# Minibinder designs against a YrhA family protein from Bacteroidota

Target sequence: METIKSLIEKIKDQNLKYGDEIQLPAVSFDLEKLKSLFIQLFKFEIPTTFVKILEITNGIDNNGTVLYATMRALINGYEDRYIDGIFEANEEWHTNAYFAEYIFYADSEQYLFVQNIQSKLFSFHPRDNFETNLFSTTNEELFFQIILECALGEDIENKYA

Starting binder sequence: ERSRYFKRLRGALSPRDFLIAQYLLRELRRRHPGATFEENYERVARFFESGRGGSESIEEVLR

A model of the two together, with the target as the first chain:
Amino acid sequence: METIKSLIEKIKDQNLKYGDEIQLPAVSFDLEKLKSLFIQLFKFEIPTTFVKILEITNGIDNNGTVLYATMRALINGYEDRYIDGIFEANEEWHTNAYFAEYIFYADSEQYLFVQNIQSKLFSFHPRDNFETNLFSTTNEELFFQIILECALGEDIENKYA
Amino acid sequence: ERSRYFKRLRGALSPRDFLIAQYLLRELRRRHPGATFEENYERVARFFESGRGGSESIEEVLR
């Protein structure tokens, strides 16, 4: 978690340079609903690292990378810009059966960040070619670290693929 | 009813076309924050209804 907290501080610093703020921490009630509904839908426990990020900032929208929130939320400081909740986003992704075997945690202009429901393996893929698996890991902290690095504008394909 | 139609359209798309639909929705939401969900969904539906070999490009949809 030390690396993840450091990356979130860098995202916060980038936002402050442009007069923006990161999302407020998710409230305890919403986090408990998130954990409960996740188990209900997918039959295993939500990644702890995802919950710990949301305890610091409830979703991220930075440099075109979106990490989903507990539920659809107004972006801090805006009246008409939102971050999708993880279940709302996955309801949309799952309208096509091909994608129903994956949980989507984040997306960017270039990548999709998913977990296979059966194997529980984390991976990221090109947004325009999901058949290509650029990187896979069982390490949830590494997976969420990669999402945050992408949100900071790092070339994650060059770093990990 | 329009929401139900759009859901059926997206469910019937190939995985590749579905990814295009998701990309268009994402970009429409970002480029046109004042647009409603229905407006964005209709633009995407028209893109696919007009045919992939047809008249509308991705850039025309996002404009």

All structures and outcomes described here were predicted by computation, and none was verified by measurement.

1. Judged against the starting design, the Arg10→Tyr/Leu13→Tyr variant's predicted hold on the target was neither firmer nor looser. Arg10, in the binder's first helix, had only grazed target Glu92, Thr95 and Asn96, and tyrosine found no steady partner there. Loop position 13 kept its hydrogen bond to target Asn96, plausibly because a backbone bond needs no particular side chain. The starting design remained the current lead.

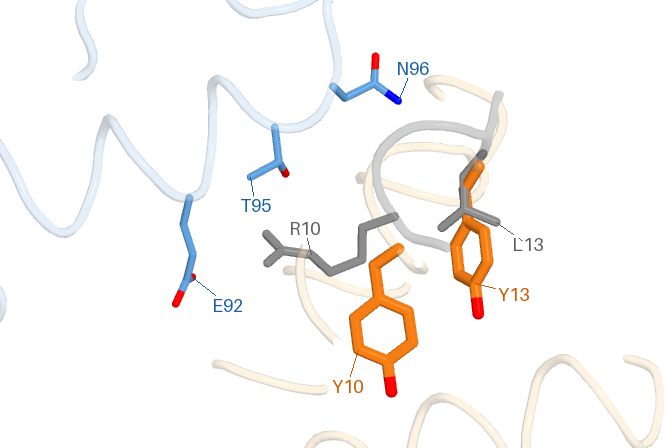
Arg10→Tyr/Leu13→Tyr near target Glu92, Thr95 and Asn96, with old side chains gray, new ones orange and target residues blue. Only one of the repeated predictions is pictured each time, with dashes for its possible hydrogen bonds; the text goes by what most predictions agree on, which may be fewer bonds.

2. As a result of Phe18→Ala/Gln22→Leu, much predicted affinity was lost. In the binder's second helix, Phe18 had rested against target Trp93, Asn96 and Phe99, and Gln22 against Trp93. The variant could not be placed reliably on the target. Removing a large ring from an aromatic patch was a likely cause, although the edits were not separated.

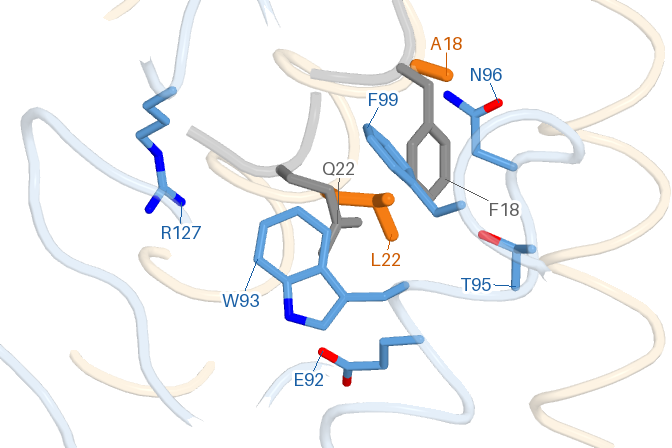
Phe18→Ala/Gln22→Leu with target Trp93, Asn96, Phe99 and their neighbours.

3. Modelled binding strength for Gln22→Met/Arg30→Gly, both in the second helix, seemed level with the current lead. Met22 kept the contact with target Trp93 and also reached Glu92. Position 30 exchanged a salt bridge with target Asp61 for a backbone hydrogen bond to Arg81. Gains and losses may have cancelled, and neither edit was kept.

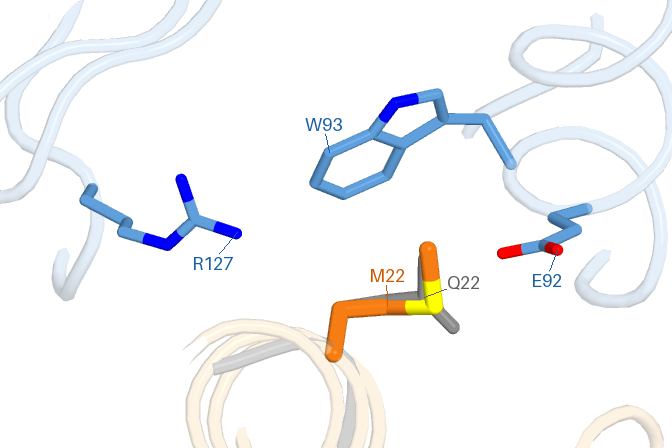
Gln22→Met beside target Glu92, Trp93 and Arg127.

4. With Gly11→Arg/Tyr41→Phe, the binder's affinity was predicted to fall sharply. Gly11, in the first helix, had lain just within reach of target Thr95 and Asn96, while Tyr41, in the third, had hydrogen-bonded to Glu92. No dependable complex emerged. Arginine may have crowded the target helix, and phenylalanine lacks tyrosine's hydrogen-bonding hydroxyl, so either edit could have been responsible.

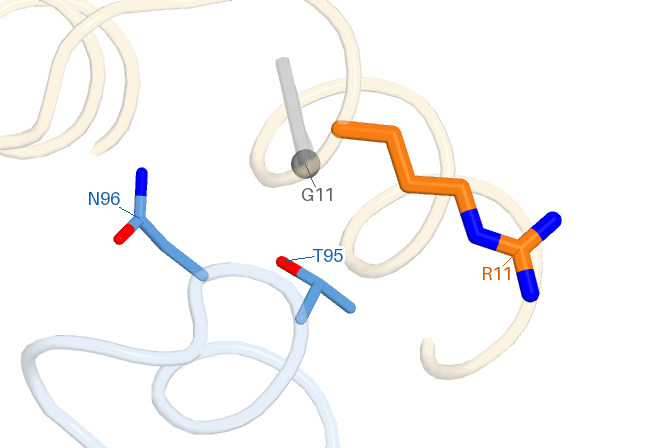
Gly11→Arg laid onto the earlier design's pose, near target Thr95 and Asn96.

5. Compared with the current lead, the Leu19→Met/Arg26→Glu variant had a far looser computed hold. In the second helix, Leu19 had touched target Trp93 and Phe99. Binder Arg26 had formed a salt bridge with target Asp107, a hydrogen bond to the Gly64 backbone and a contact with Ser108. The new arrangement was uncertain, but glutamate would be expected to repel Asp107 and could not donate that hydrogen bond.

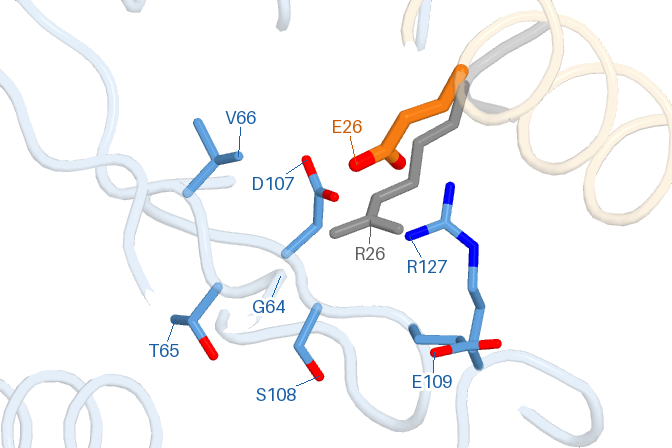
Arg26→Glu laid onto the earlier pose, with target Gly64, Asp107, Ser108 and Arg127.

6. Arg10→His/Leu13→Lys resulted in a loss of predicted affinity. His10 had no lasting target contact, while Lys13 retained the backbone bond to target Asn96. Elsewhere, binder Arg2 gained a salt bridge with target Asp84, and binder Ser3 and Phe6 met Glu91 and Glu92, respectively. Binder Tyr41 lost its hydrogen bond to Glu92, suggesting a shift that cost more than the new contacts returned.

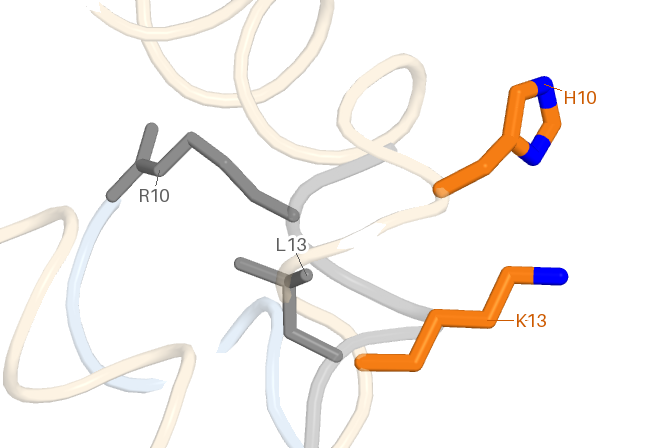
Arg10→His/Leu13→Lys, with the old binder laid onto the new pose.

7. Predicted binding for Lys7→Tyr/Gln22→Met appeared on a par with the current lead. Lys7, in the first helix, had brushed target Glu91 and Thr95, and its replacement made no consistent contact. Met22 again lay against target Glu92 and Trp93, but the broader contact brought no evident benefit in this pairing, and the edits were set aside.

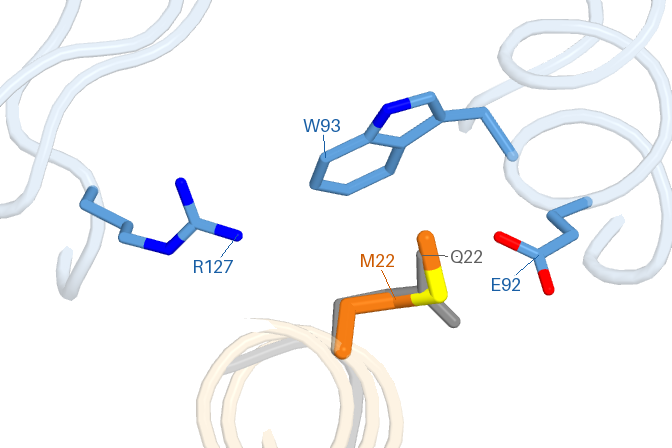
Gln22→Met with target Glu92, Trp93 and Arg127.

8. A binder carrying Lys7→Arg/Arg26→Gln was expected to drop steeply in affinity, and its position on the target was unresolved. The edit at 7 preserved the charge of a peripheral residue, whereas that at 26 removed the charge paired with target Asp107. This pointed to Arg26 as the greater loss, with a neutral polar side chain apparently an inadequate substitute.

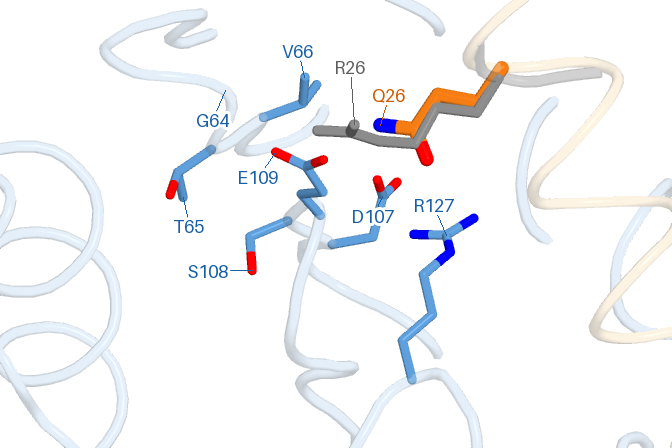
Arg26→Gln laid onto the earlier pose, near target Gly64, Val66 and Asp107.

9. Set against the current lead, the modelled grip of Arg26→Val/Pro33→Gly was much weaker. Pro33, in a binder loop, had leaned on target Asp80 and Arg81. With no trustworthy complex to inspect, the explanation rested on chemistry: valine could supply neither the reach nor the charge of Arg26, and glycine may have made the loop more mobile.

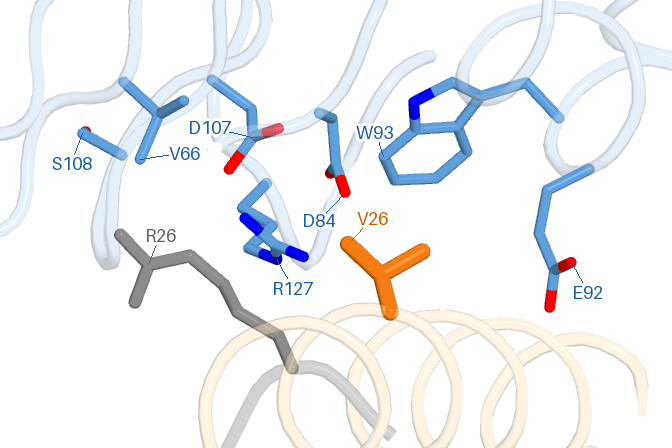
Arg26→Val with target Val66, Asp107, Ser108 and Arg127.

10. Gly11→Val/Arg26→Glu cost a great deal of predicted affinity and left no convincing bound arrangement. The binder again offered an acid where Arg26 had paired with target Asp107. Valine also added branched bulk near target Thr95 and Asn96, though any penalty from that could not be distinguished from the charge reversal.

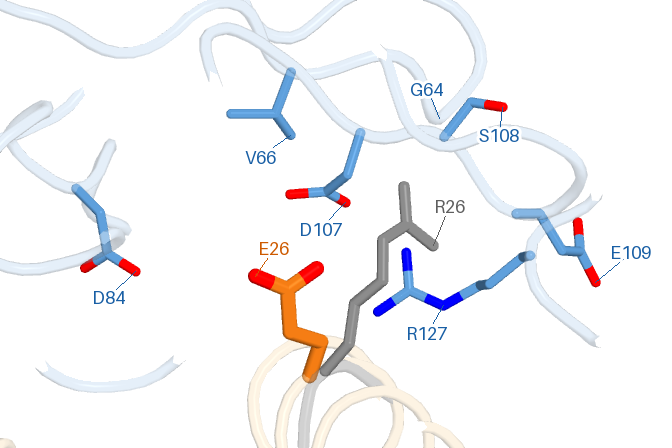
Arg26→Glu laid onto the earlier pose, among target Gly64, Asp107, Glu109 and Arg127.

11. Computed binding strength for Phe18→Lys/Tyr23→Trp seemed far lower than for the current lead. Tyr23, in the second helix, had only skimmed target Glu109 and Arg127, while Phe18 had sat against Trp93, Asn96 and Phe99. The variant's placement was unreliable. As in design 2, losing the ring at 18 was the likelier cause, here with a charge introduced beside aromatic surfaces.

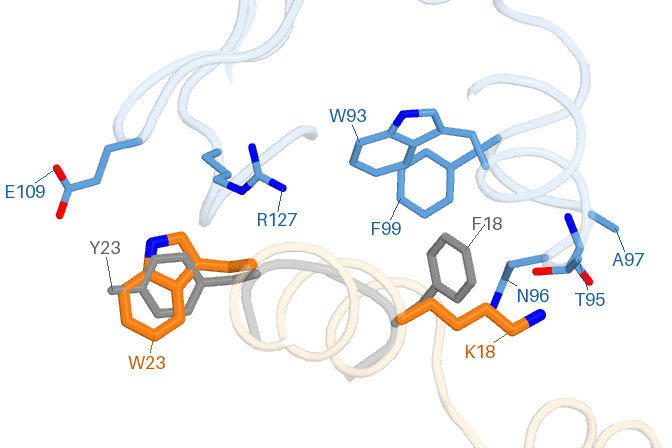
Phe18→Lys/Tyr23→Trp laid onto the earlier pose, with target Trp93, Phe99, Glu109 and Arg127.

12. With Leu19→Ala/Arg26→Phe, affinity was predicted to fall a long way, and no clear binding mode was found. Alanine shortened the side chain that had met target Trp93 and Phe99. Phenylalanine retained bulk at 26 but could not reproduce arginine's bonds to target Asp107 and Gly64, consistent with a need for polar chemistry and positive charge there.

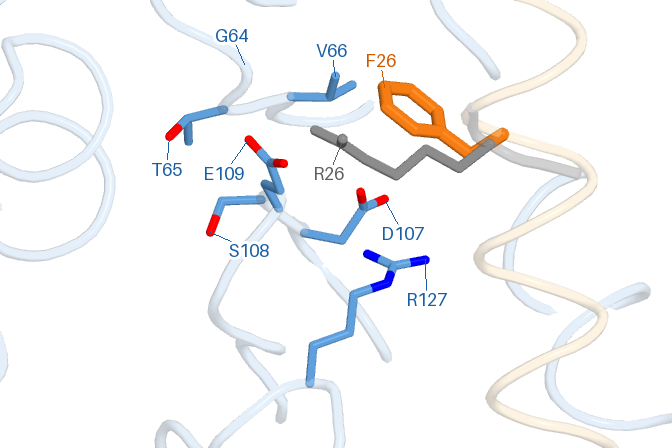
Arg26→Phe laid onto the earlier pose, beside target Gly64, Val66 and Asp107.

13. Relative to the current lead, the Arg10→Gln/Gln22→Tyr variant's predicted hold was far looser. Its contacts could not be assigned with confidence. A rigid tyrosine ring may have fitted poorly beside target Trp93, where flexible glutamine and methionine had been accommodated. Removing binder Arg10's charge near target Glu92 could also have contributed.

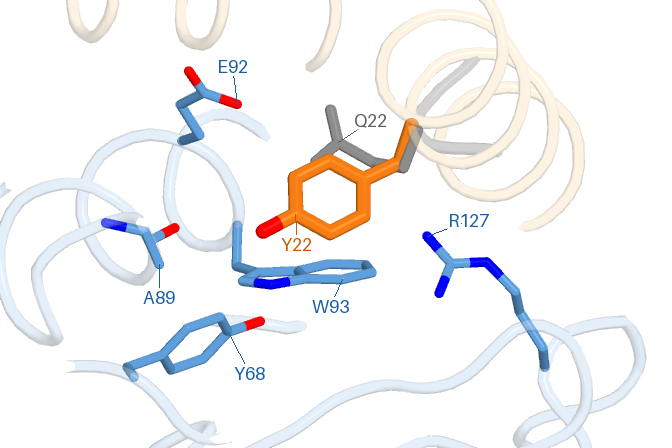
Gln22→Tyr laid onto the earlier pose, near target Tyr68, Ala89, Glu92 and Trp93.

14. As a result of Arg10→Tyr/Gln22→Met, predicted affinity was gained. Tyr10 made a backbone hydrogen bond to target Asn96, Met22 spanned Glu92 and Trp93, and binder Tyr41 settled against Glu92. Methionine's pliable, nonpolar chain plausibly suited the tryptophan surface. Each edit had appeared with other partners without benefit, so neither could take the credit alone. This design became the current lead, and both edits were carried forward.

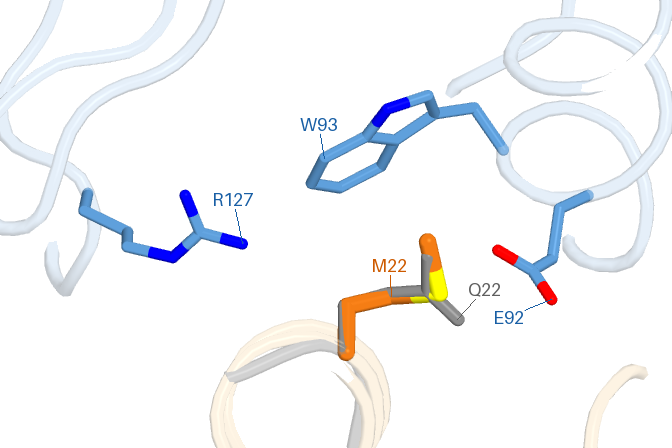
Gln22→Met alongside target Glu92, Trp93 and Arg127.

15. Modelled binding for Ser3→Leu/Leu19→Ala seemed weaker than for the current lead. Leu3 gave the first helix new contacts with target Glu91 and Glu92. Ala19 kept Trp93, gave up Phe99 and met target Arg127, to which it also made a backbone hydrogen bond. Binder Phe6, Arg16 and Tyr23 gained contacts with target Thr95, Asp128 and Glu109, respectively, while binder Arg26 lost touch with Ser108 and Glu109. These changes did not readily explain the decline, and the design was dropped.

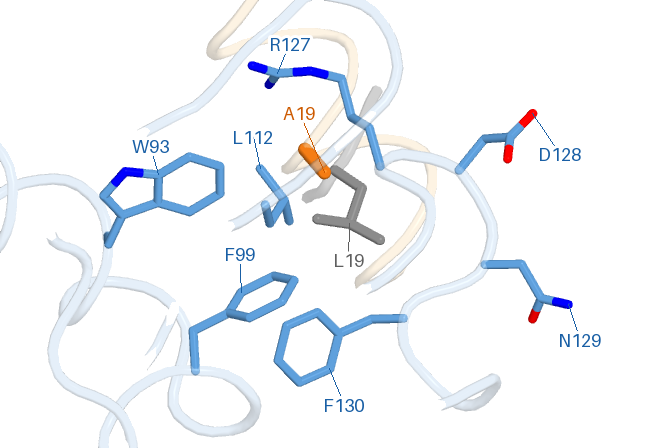
Leu19→Ala among target Trp93, Phe99, Arg127 and Asp128.

16. With Tyr10→Ala/Leu19→Ala, the binder's affinity was predicted to rise. Ala10 nestled against target Asn96, although the backbone bonds to that residue from binder positions 10 and 13 disappeared. Ala19 again touched target Trp93 and Arg127, with a backbone bond to the latter. Binder Arg16 hydrogen-bonded to the target Asp128 backbone and binder Phe6 met Glu92 and Thr95, while Arg26 again parted from target Ser108 and Glu109.

Smaller side chains may have let both helices seat more closely. Since design 15 shared Ala19, the difference between the two lay in trimming position 10, keeping Ser3, or both. This design became the current lead, carrying Ala10, Ala19 and Met22.

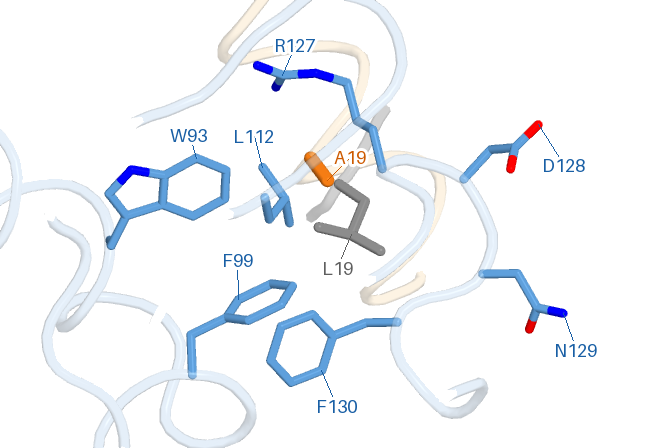
Leu19→Ala with target Trp93, Phe99, Leu112, Arg127 and Asp128.

17. Judged against the current lead, Phe6→Tyr/Lys7→Glu left the computed hold essentially unchanged. In the first helix, position 6 still lay against target Glu92 and Thr95, and position 7 against Thr95. These contacts apparently tolerated an added hydroxyl and a reversed charge. Neither edit was retained.

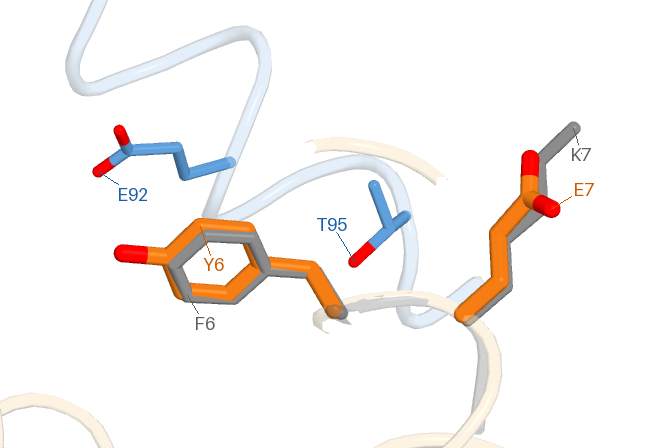
Phe6→Tyr/Lys7→Glu beside target Glu92 and Thr95.

18. Following Met22→Leu/Ser55→Pro, predicted affinity was neither gained nor lost. Leu22 reached target Trp93 but no longer Glu92, and binder loop position 55 had no stable target contact before or after. Binder Arg16 lost its hydrogen bond to target Asp128, and Ala19 its close fit against target Arg127. Those contacts seemed dispensable in this setting, and the current lead stood.

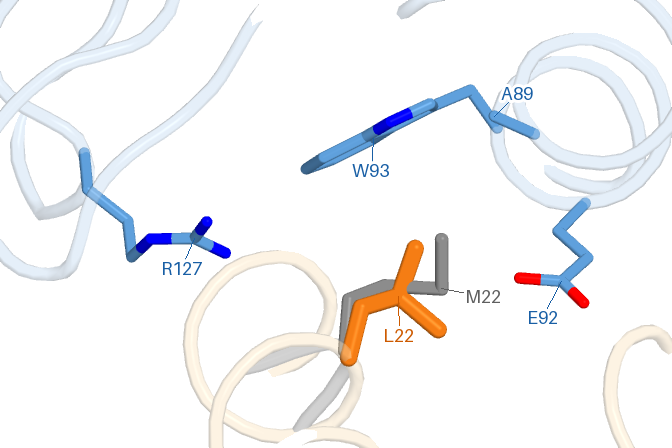
Met22→Leu near target Ala89, Glu92, Trp93 and Arg127.

19. Predicted binding strength for Phe6→Tyr/Met22→Leu seemed level with the current lead. Tyr6 kept its contacts with target Glu92 and Thr95 and added a hydrogen bond to Glu92. Leu22 again touched only Trp93, and binder Arg26 lost its bond to the target Gly64 backbone. The new bond may have offset the losses, but the edits were not adopted.

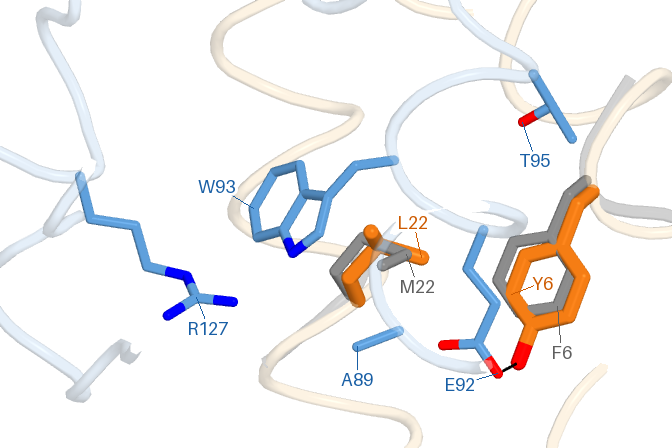
Phe6→Tyr/Met22→Leu with target Glu92, Trp93 and Thr95.

Design 16 was the best overall. It differed from the start by Arg10→Ala/Leu19→Ala/Gln22→Met and was predicted to bind far better, with a confidently modelled interface.

Final binder sequence: ERSRYFKRLAGALSPRDFAIAMYLLRELRRRHPGATFEENYERVARFFESGRGGSESIEEVLR

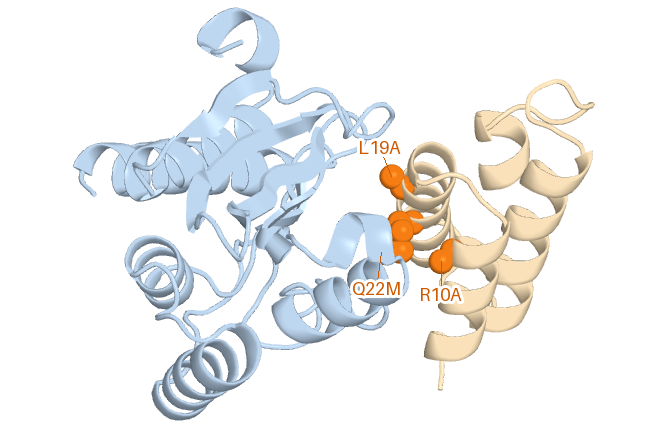
The whole final complex, with the target pale blue, the binder pale orange and side chains that differ from the start as orange spheres.

The predictions favored an interface carried mainly by the binder's second helix. They pointed to an aromatic residue at 18 against target Trp93, Asn96 and Phe99, and to arginine at 26, paired with target Asp107 and reaching Gly64 and Val66. Every design that replaced Phe18 or Arg26 fared far worse, though each also carried a second edit. In supporting roles, binder Pro15 met target Tyr98 and Phe99, while binder Arg16 and Arg29 engaged target Asp128 and Asp84. Those three positions were never edited.

Around this core, the predictions favored modest, nonpolar side chains: alanines together at 10 and 19, facing target Asn96 and the Trp93 and Arg127 surface, and methionine at 22 beside Trp93, with leucine comparable once the alanines were present. Binder position 6 accepted phenylalanine or tyrosine, and position 7 tolerated either charge. Above all, the predictions argued against losing the ring at 18 or the arginine at 26. On less separable evidence, they also discouraged bulk at 11, tyrosine at 22 and removal of the Tyr41 hydroxyl. Extra contacts near the start of the first helix were no guarantee of stronger predicted binding.